Q: How can a nanobody grip a patch made largely of small side chains and exposed backbone? That is the problem posed by this site on a YlxR family protein from Actinomycetota.

Target: MGPERTCIGCRRRTPQAELARISWSDPDGGGQGGLVVGRGGVGRGAWLHPDVGCAEALRPGALARALRRPLTDGQVAALLTAWPPR

Starting nanobody: QVQLVESGGGPVEAGGSLRLSCAASGRTIDDLLIAWFRQAPGKEREFLSVLNWRRDKPSIADSVKGRFTMSRDPAKITVYLQMNGLKPEDTAVYYCAAGVLQLWAFILGPDFYNDWGQGTQVTVSS

This is the structural model for those sequences.
Amino acid sequence: MGPERTCIGCRRRTPQAELARISWSDPDGGGQGGLVVGRGGVGRGAWLHPDVGCAEALRPGALARALRRPLTDGQVAALLTAWPPR
Amino acid sequence: QVQLVESGGGPVEAGGSLRLSCAASGRTIDDLLIAWFRQAPGKEREFLSVLNWRRDKPSIADSVKGRFTMSRDPAKITVYLQMNGLKPEDTAVYYCAAGVLQLWAFILGPDFYNDWGQGTQVTVSS
């Protein structure tokens, strides 16, 4: 049995293997960071079903709260436009 | 890979409008994200907008929201960047780019996109 995470879209506890991980990465430490899907970021992750329904269910501010990081509307919109990962 | 060809650039007066086009060919694009970037002299490429072809869902960077919009014509397999209220600081080479959302992706960064057009110059005079 693998670990479970709460999907930030539908808010259901789900096996981690069924979810995509979103995190923040700032590899240079110079403020040019961005949202990363999957491995490649350190620190806090947020978990979201890789489907359009859960992307559309994401409440305002939920991703920023999950990552404990201010995000612009444009950053969130770009992520949700690109969703789901392939 | 996909070939991308930008057009519609040129000189324009401040306050004016331009519509850039990016025609795609060489493969099906249903699984692609198509993005616009720009690069002013001496600066890094700046993300402007992205459209998910399958969902026909665009988004616009905060820096140009309200002035720029992105759209597509599926019959011509073409995306557009409509630019209104142009300012001298919008002067740049504008690029069209294509990619897929992958693991390990900085969605707003140029490294995310695998295929790029040659660019089209936009010059806004005061």

A: It needs close nonpolar fit and well-placed hydrogen bonds. The nanobody's framework and CDR2 lie along the target helix containing Ala78, Thr81 and Ala82, while CDR3 reaches the strand at Val37 and the tail ending in Arg86. Numbering is sequential along each chain, not an antibody scheme. All structures and binding effects here are computed predictions, not laboratory measurements.

Q: The nanobody's Arg55, in CDR2, rests on target Val52 and hydrogen-bonds to the backbone of Leu80 and Trp83. Is Arg55Tyr likely to strengthen binding?

A: No, it is probably neutral, so the starting design remains the incumbent. Tyrosine keeps the Val52 contact but loses both hydrogen bonds. New bonds from nanobody Lys57 to target Leu80 and from Ala105 to Val37 may compensate.

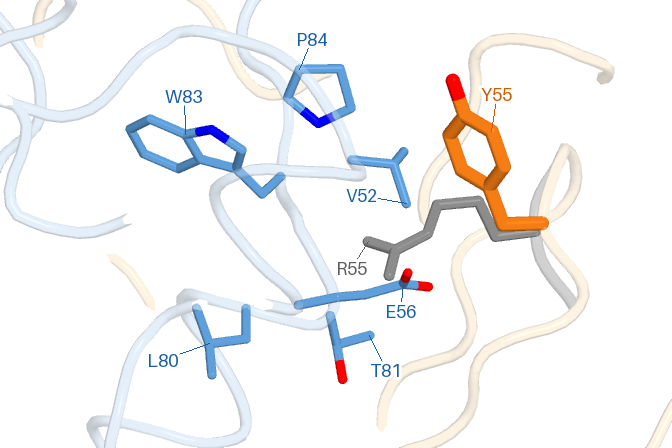
Arg55Tyr near target Val52, Leu80 and Trp83, with the old side chain gray, the new one orange and target residues blue. Only one of the repeated predictions is pictured each time, with dashes for its possible hydrogen bonds; a bond that most other predictions lack is treated as absent in the text.

Q: In CDR3, Trp104 pairs backbone to backbone with target Val37 and lies against Arg39 and Gly40. Would Trp104Asp be preferred over the incumbent?

A: Yes, it is predicted to bind better and becomes the incumbent. Aspartate gives up the ring's packing but keeps the backbone bond, and neighboring Ala105 adds another to Val37. A small acidic residue may suit this arginine-bearing loop, though no salt bridge appears.

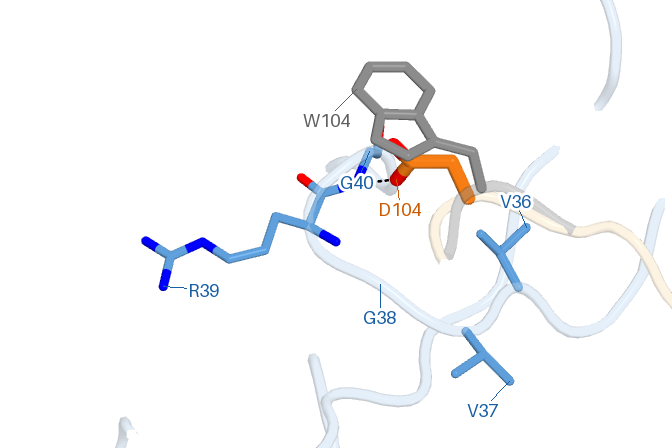
Trp104Asp beside target Val37, Arg39 and Gly40.

Q: Nanobody Leu51 grazes target Thr81, while Ser59 hydrogen-bonds to it and touches Ala77. Leu101 nestles among Val37, Ala82, Trp83 and Pro85, its backbone bonded to Arg86. Is binding gained or reduced with Leu51Phe/Ser59Met/Leu101Gln?

A: Greatly reduced, by prediction, and the candidate is dropped. No reliable binding arrangement emerges. Removing a hydroxyl and putting an amide in a nonpolar pocket could both hurt, but the swaps cannot be separated.

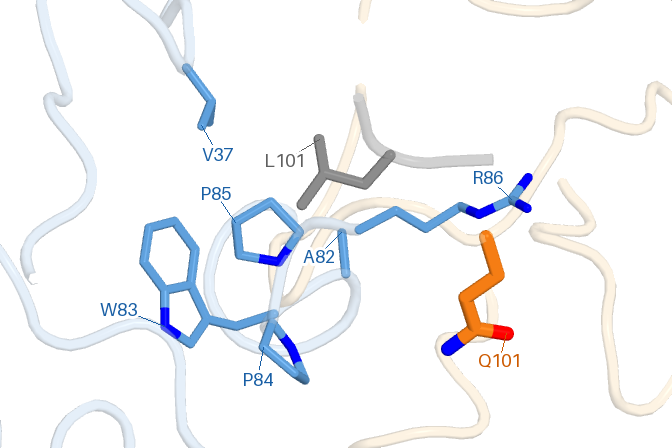
Leu101Gln, overlaid on the incumbent's pose, among target Val37, Ala82, Trp83 and Pro85.

Q: In CDR3, Leu103 brushes target Val37 and Gly38, Phe106 covers Gly33 and Gly34, and Leu108 meets Gln75 and Ala78. Is Leu103Pro/Phe106Asn/Leu108Ile an upgrade?

A: No, it is a predicted downgrade. All three new residues make only glancing contact, and Ala105 loses its backbone bond to Val37. Proline might distort the loop, or isoleucine fit the helix poorly; neither is tested alone.

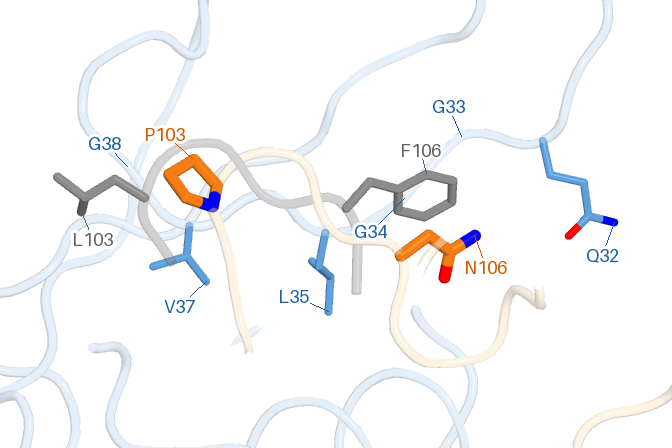
Phe106Asn and Leu103Pro near target Gly33, Gly34 and Val37.

Q: Leu33 in CDR1 sits on target Ala82, while Leu51 and Lys57 in CDR2 skim Thr81. Is Leu33Lys/Leu51Ser/Lys57Arg likely to strengthen binding?

A: No, it probably weakens it severely. The complex cannot be modelled with confidence. A charge against alanine's methyl group is one suspect, and lost support within CDR2 is another.

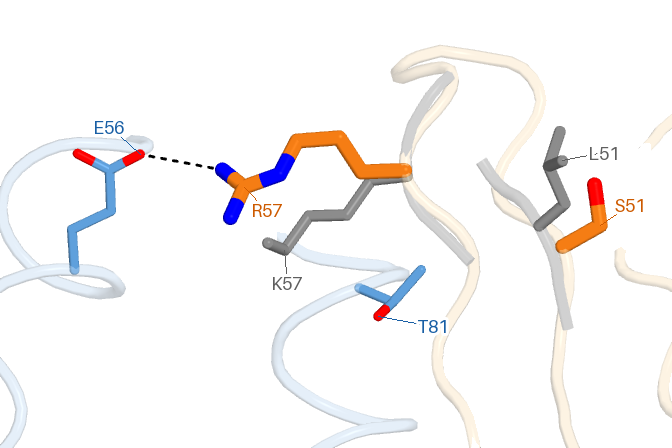
Lys57Arg and Leu51Ser with target Glu56 and Thr81.

Q: Nanobody Leu101 occupies the pocket between target Val37 and the tail, and Leu108 lies on Gln75 and Ala78. Would Leu101Met/Leu108Met be preferred?

A: Yes, it is expected to bind better and takes over as incumbent. Met101 keeps Val37, Ala82, Pro85 and the Arg86 backbone bond, though not Trp83, and Met108 keeps both partners. Flexible nonpolar chains may settle more comfortably, but the contacts show no gain that explains the result.

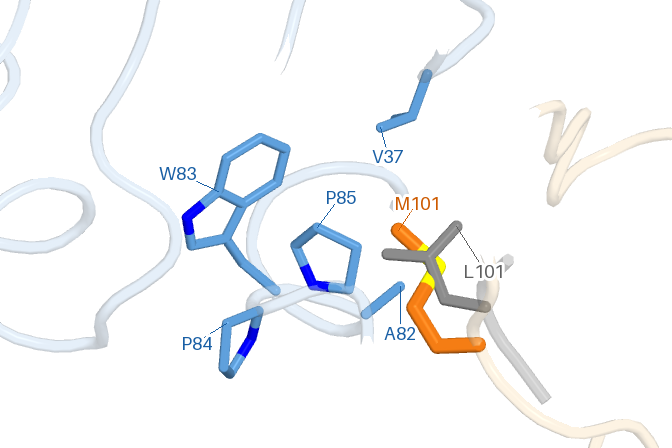
Leu101Met among target Val37, Ala82, Trp83 and Pro85.

Q: Ile107 in CDR3 presses on target Ala82. Is binding gained or reduced with Ile107Ala?

A: Reduced, in the prediction, so isoleucine stays. Alanine gains a backbone bond to target Leu35, and Met101 regains Trp83, but the Ala82 contact disappears. A lone methyl is probably too short to fill the space beside the helix.

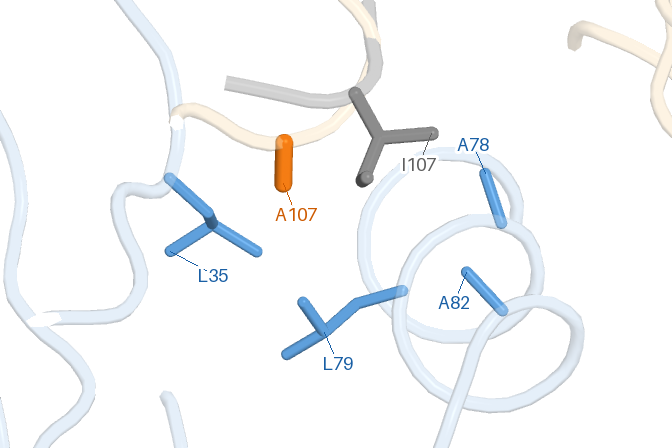
Ile107Ala near target Leu35, Leu79 and Ala82.

Q: Nanobody Asn52 lies against target Thr81 and hydrogen-bonds to its backbone. Lys57 lightly touches Thr81, as Leu103 does Val37 and Pro85. Is Asn52Phe/Lys57Phe/Leu103Ile an upgrade?

A: No, it is a large predicted downgrade, with no dependable docking. Phenylalanine cannot replace asparagine's hydrogen bond, and two new rings may crowd the helix.

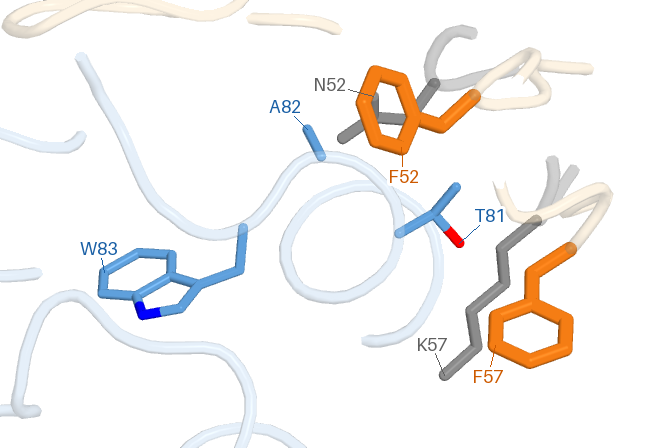
Asn52Phe and Lys57Phe near target Thr81, Ala82 and Trp83.

Q: Asn114 in CDR3 has no lasting contact with the target. Is Asn114Asp likely to strengthen binding?

A: No, it is probably neutral and is not kept. Aspartate also stays clear of the target, so its charge presumably has little to act on.

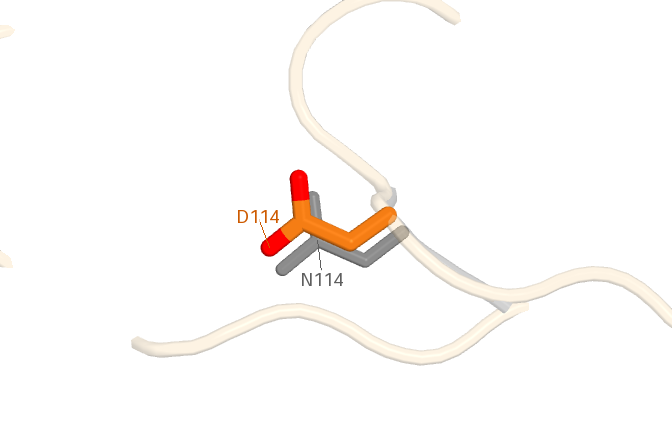
Asn114Asp, with no target residue close enough to be drawn.

Q: Nanobody Asn52 bonds to target Thr81, Pro58 just reaches it, and Phe106 spans Gly33, Gly34 and Val36. Would Asn52Pro/Pro58Val/Phe106Trp be preferred?

A: No, the incumbent is predicted to bind far better. The candidate finds no convincing placement. Proline removes a hydrogen-bond donor and may reshape CDR2, although the other swaps could contribute.

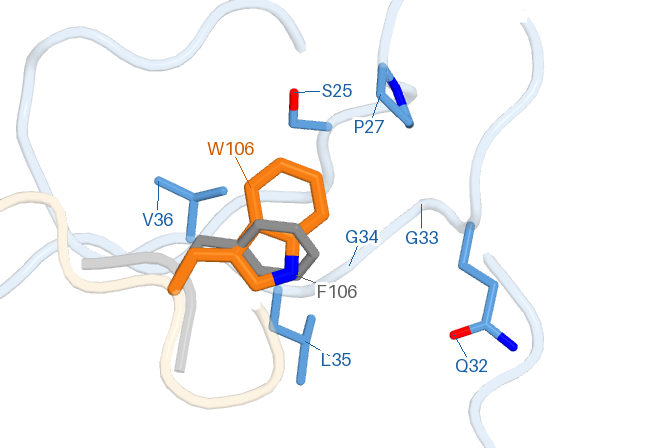
Phe106Trp near target Gly33, Gly34 and Val36.

Q: Together, nanobody Asn52 and Arg55 bond to the target backbone at Leu80, Thr81 and Trp83, and Arg55 also touches Val52. Is binding gained or reduced with Asn52Asp/Arg55Ser?

A: Sharply reduced, the predictions say, leaving no trustworthy complex. Aspartate cannot donate to backbone carbonyls, and serine lacks arginine's reach. Tyrosine was tolerated at 55, so suspicion leans toward position 52, without proof.

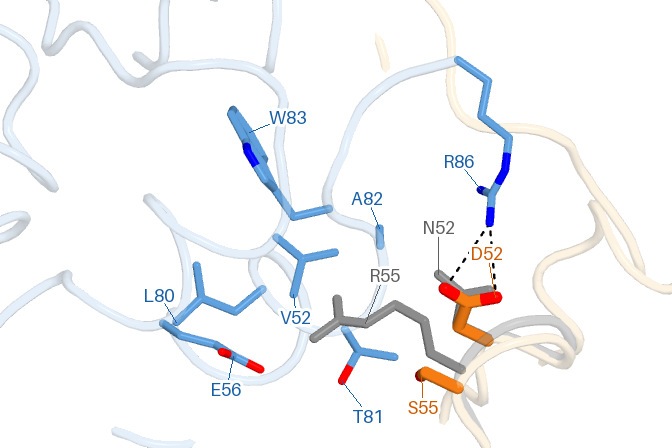
Asn52Asp and Arg55Ser near target Leu80, Thr81 and Trp83.

Q: Thr28 in CDR1 makes no steady target contact. In CDR3, Ala105 pairs with target Val37's backbone, and Phe106 covers Gly33, Gly34 and Val36. Is Thr28Ser/Ala105Ser/Phe106Asn an upgrade?

A: Yes, a large predicted upgrade, and the new incumbent. Ser28 stays away, while Ser105 and Asn106 only brush the strand around Leu35 and Val36. Nearby, Leu103 now packs against Val37, and Asp104 against Gly38 and Gly40, so the loop may seat better as a whole. Phe106Asn also appeared in a losing candidate, which cautions against crediting it alone.

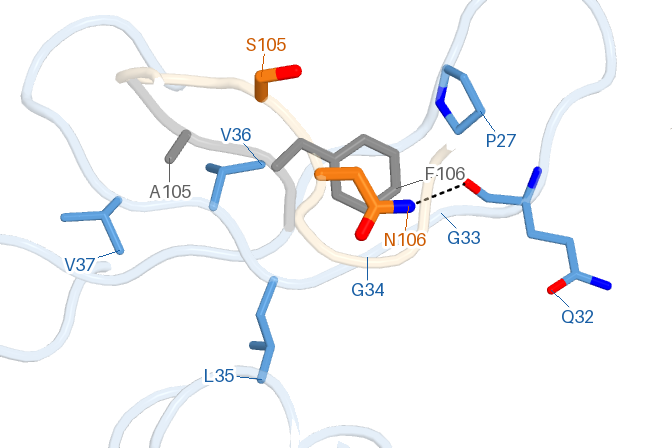
Phe106Asn and Ala105Ser along target Gly34, Leu35, Val36 and Val37.

Q: Nanobody Asn114 still has no steady partner. Is Asn114Asp likely to strengthen binding in this background?

A: No, probably neutral again, and the incumbent stands. The position apparently remains outside the interface.

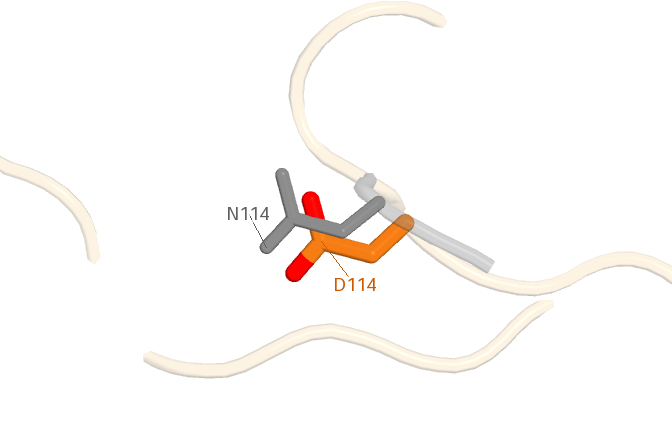
Asn114Asp, with no target residue within drawing range.

Q: Nanobody Pro58 grazes target Thr81, Leu103 rests on Val37, and Ile107 meets Leu79 and Ala82. Would Pro58Ser/Leu103Gly/Ile107Val be preferred?

A: Yes, it is predicted to bind better and is carried forward. Ser58 and Gly103 touch only lightly, while Val107 contacts Ala78 and Ala82. Asp104 loses its backbone pairing with Val37, but Arg55 gains a bond to Thr81's backbone, and Met101 engages Trp83 and Arg86. Smaller residues may let these anchors settle closer, with valine keeping the reach that alanine lacked.

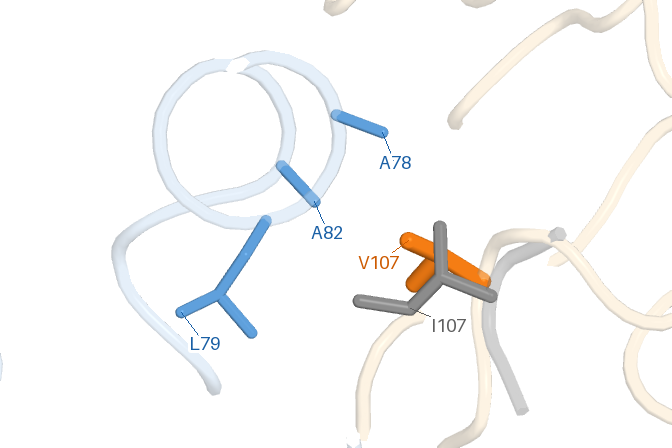
Ile107Val beside target Ala78, Leu79 and Ala82.

Q: Asn106 in CDR3 skims target Gly34, Leu35 and Val36. Is binding gained or reduced with Asn106Val?

A: Neither; it is predicted to be about unchanged, so asparagine stays. Valine packs against Val36, but nanobody Val107 loses Ala78, perhaps an even trade.

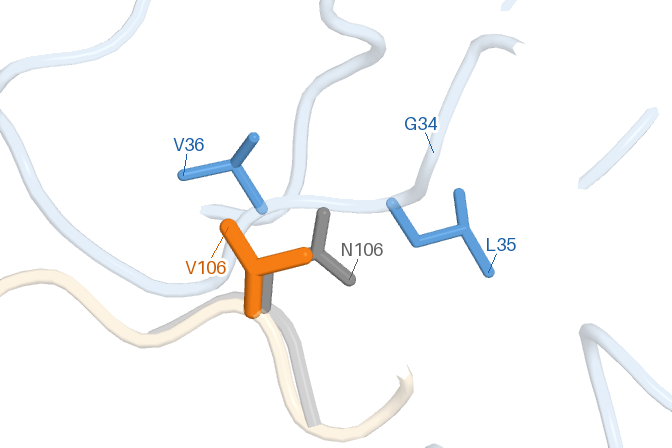
Asn106Val beside target Gly34, Leu35 and Val36.

Q: Nanobody Leu33 sits on target Ala82, and Ser58 just reaches Thr81. Is Leu33Ile/Ser58Asn an upgrade?

A: No, it is a predicted sideways move and is not adopted. Both positions keep their contacts, and nanobody Gln102 picks up target Arg86 without evident benefit. Either aliphatic isomer seems able to cover Ala82.

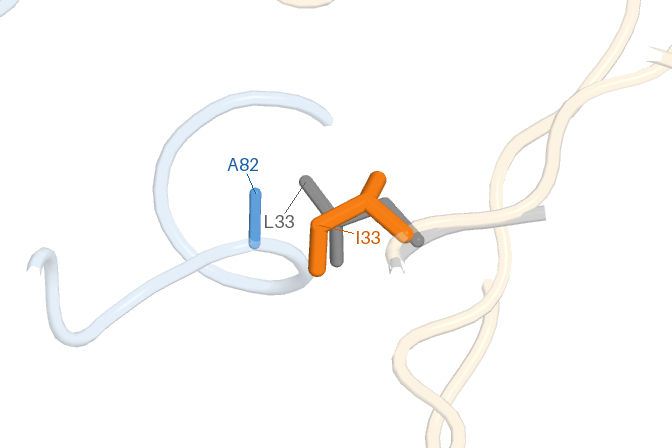
Leu33Ile against target Ala82.

Q: Which design is best overall?

A: The one carrying Thr28Ser/Pro58Ser/Leu101Met/Leu103Gly/Trp104Asp/Ala105Ser/Phe106Asn/Ile107Val/Leu108Met. It has a confidently modelled interface and is predicted to bind far better than the start.

Final nanobody: QVQLVESGGGPVEAGGSLRLSCAASGRSIDDLLIAWFRQAPGKEREFLSVLNWRRDKSSIADSVKGRFTMSRDPAKITVYLQMNGLKPEDTAVYYCAAGVMQGDSNVMGPDFYNDWGQGTQVTVSS

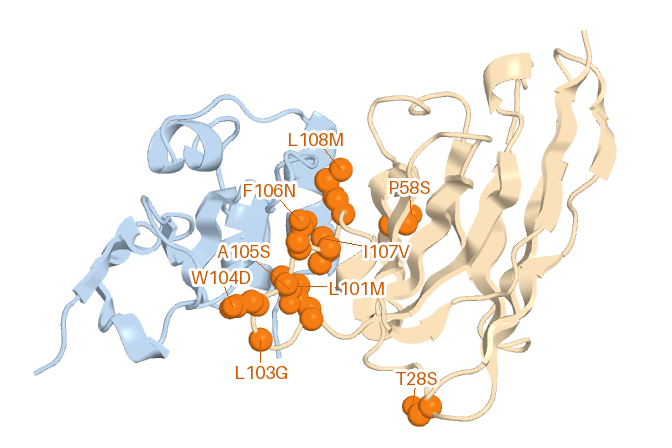
The whole final complex, target pale blue and nanobody pale orange, with side chains that differ from the start as orange spheres.

Q: What does this target want from a binder?

A: The predictions favor nonpolar cover for the target helix around Ala78 and Ala82, supplied by nanobody Leu33, Phe47, Val50, Val107 and Met108, with Met101 in the pocket between target Val37 and Pro85. Hydrogen bonds surround that core: Asn52 and Arg55 reach the backbone at the helix's end, Ser59 meets Thr81, and Asp62 meets Thr72 and Gly74.

Along the target's strand and loop, they favor small residues. In the final model, nanobody Ser105 pairs with Val37, and Asp104 bonds to the backbone of Arg39 and Gly40. Position 106 accepts asparagine or valine, and the swap at 114 makes little difference.

They disfavor trimming position 107 to alanine. Every candidate replacing Asn52, or placing a charged or polar residue at 33 or 101, also fares far worse, though always alongside other swaps, so those are cautions rather than isolated effects.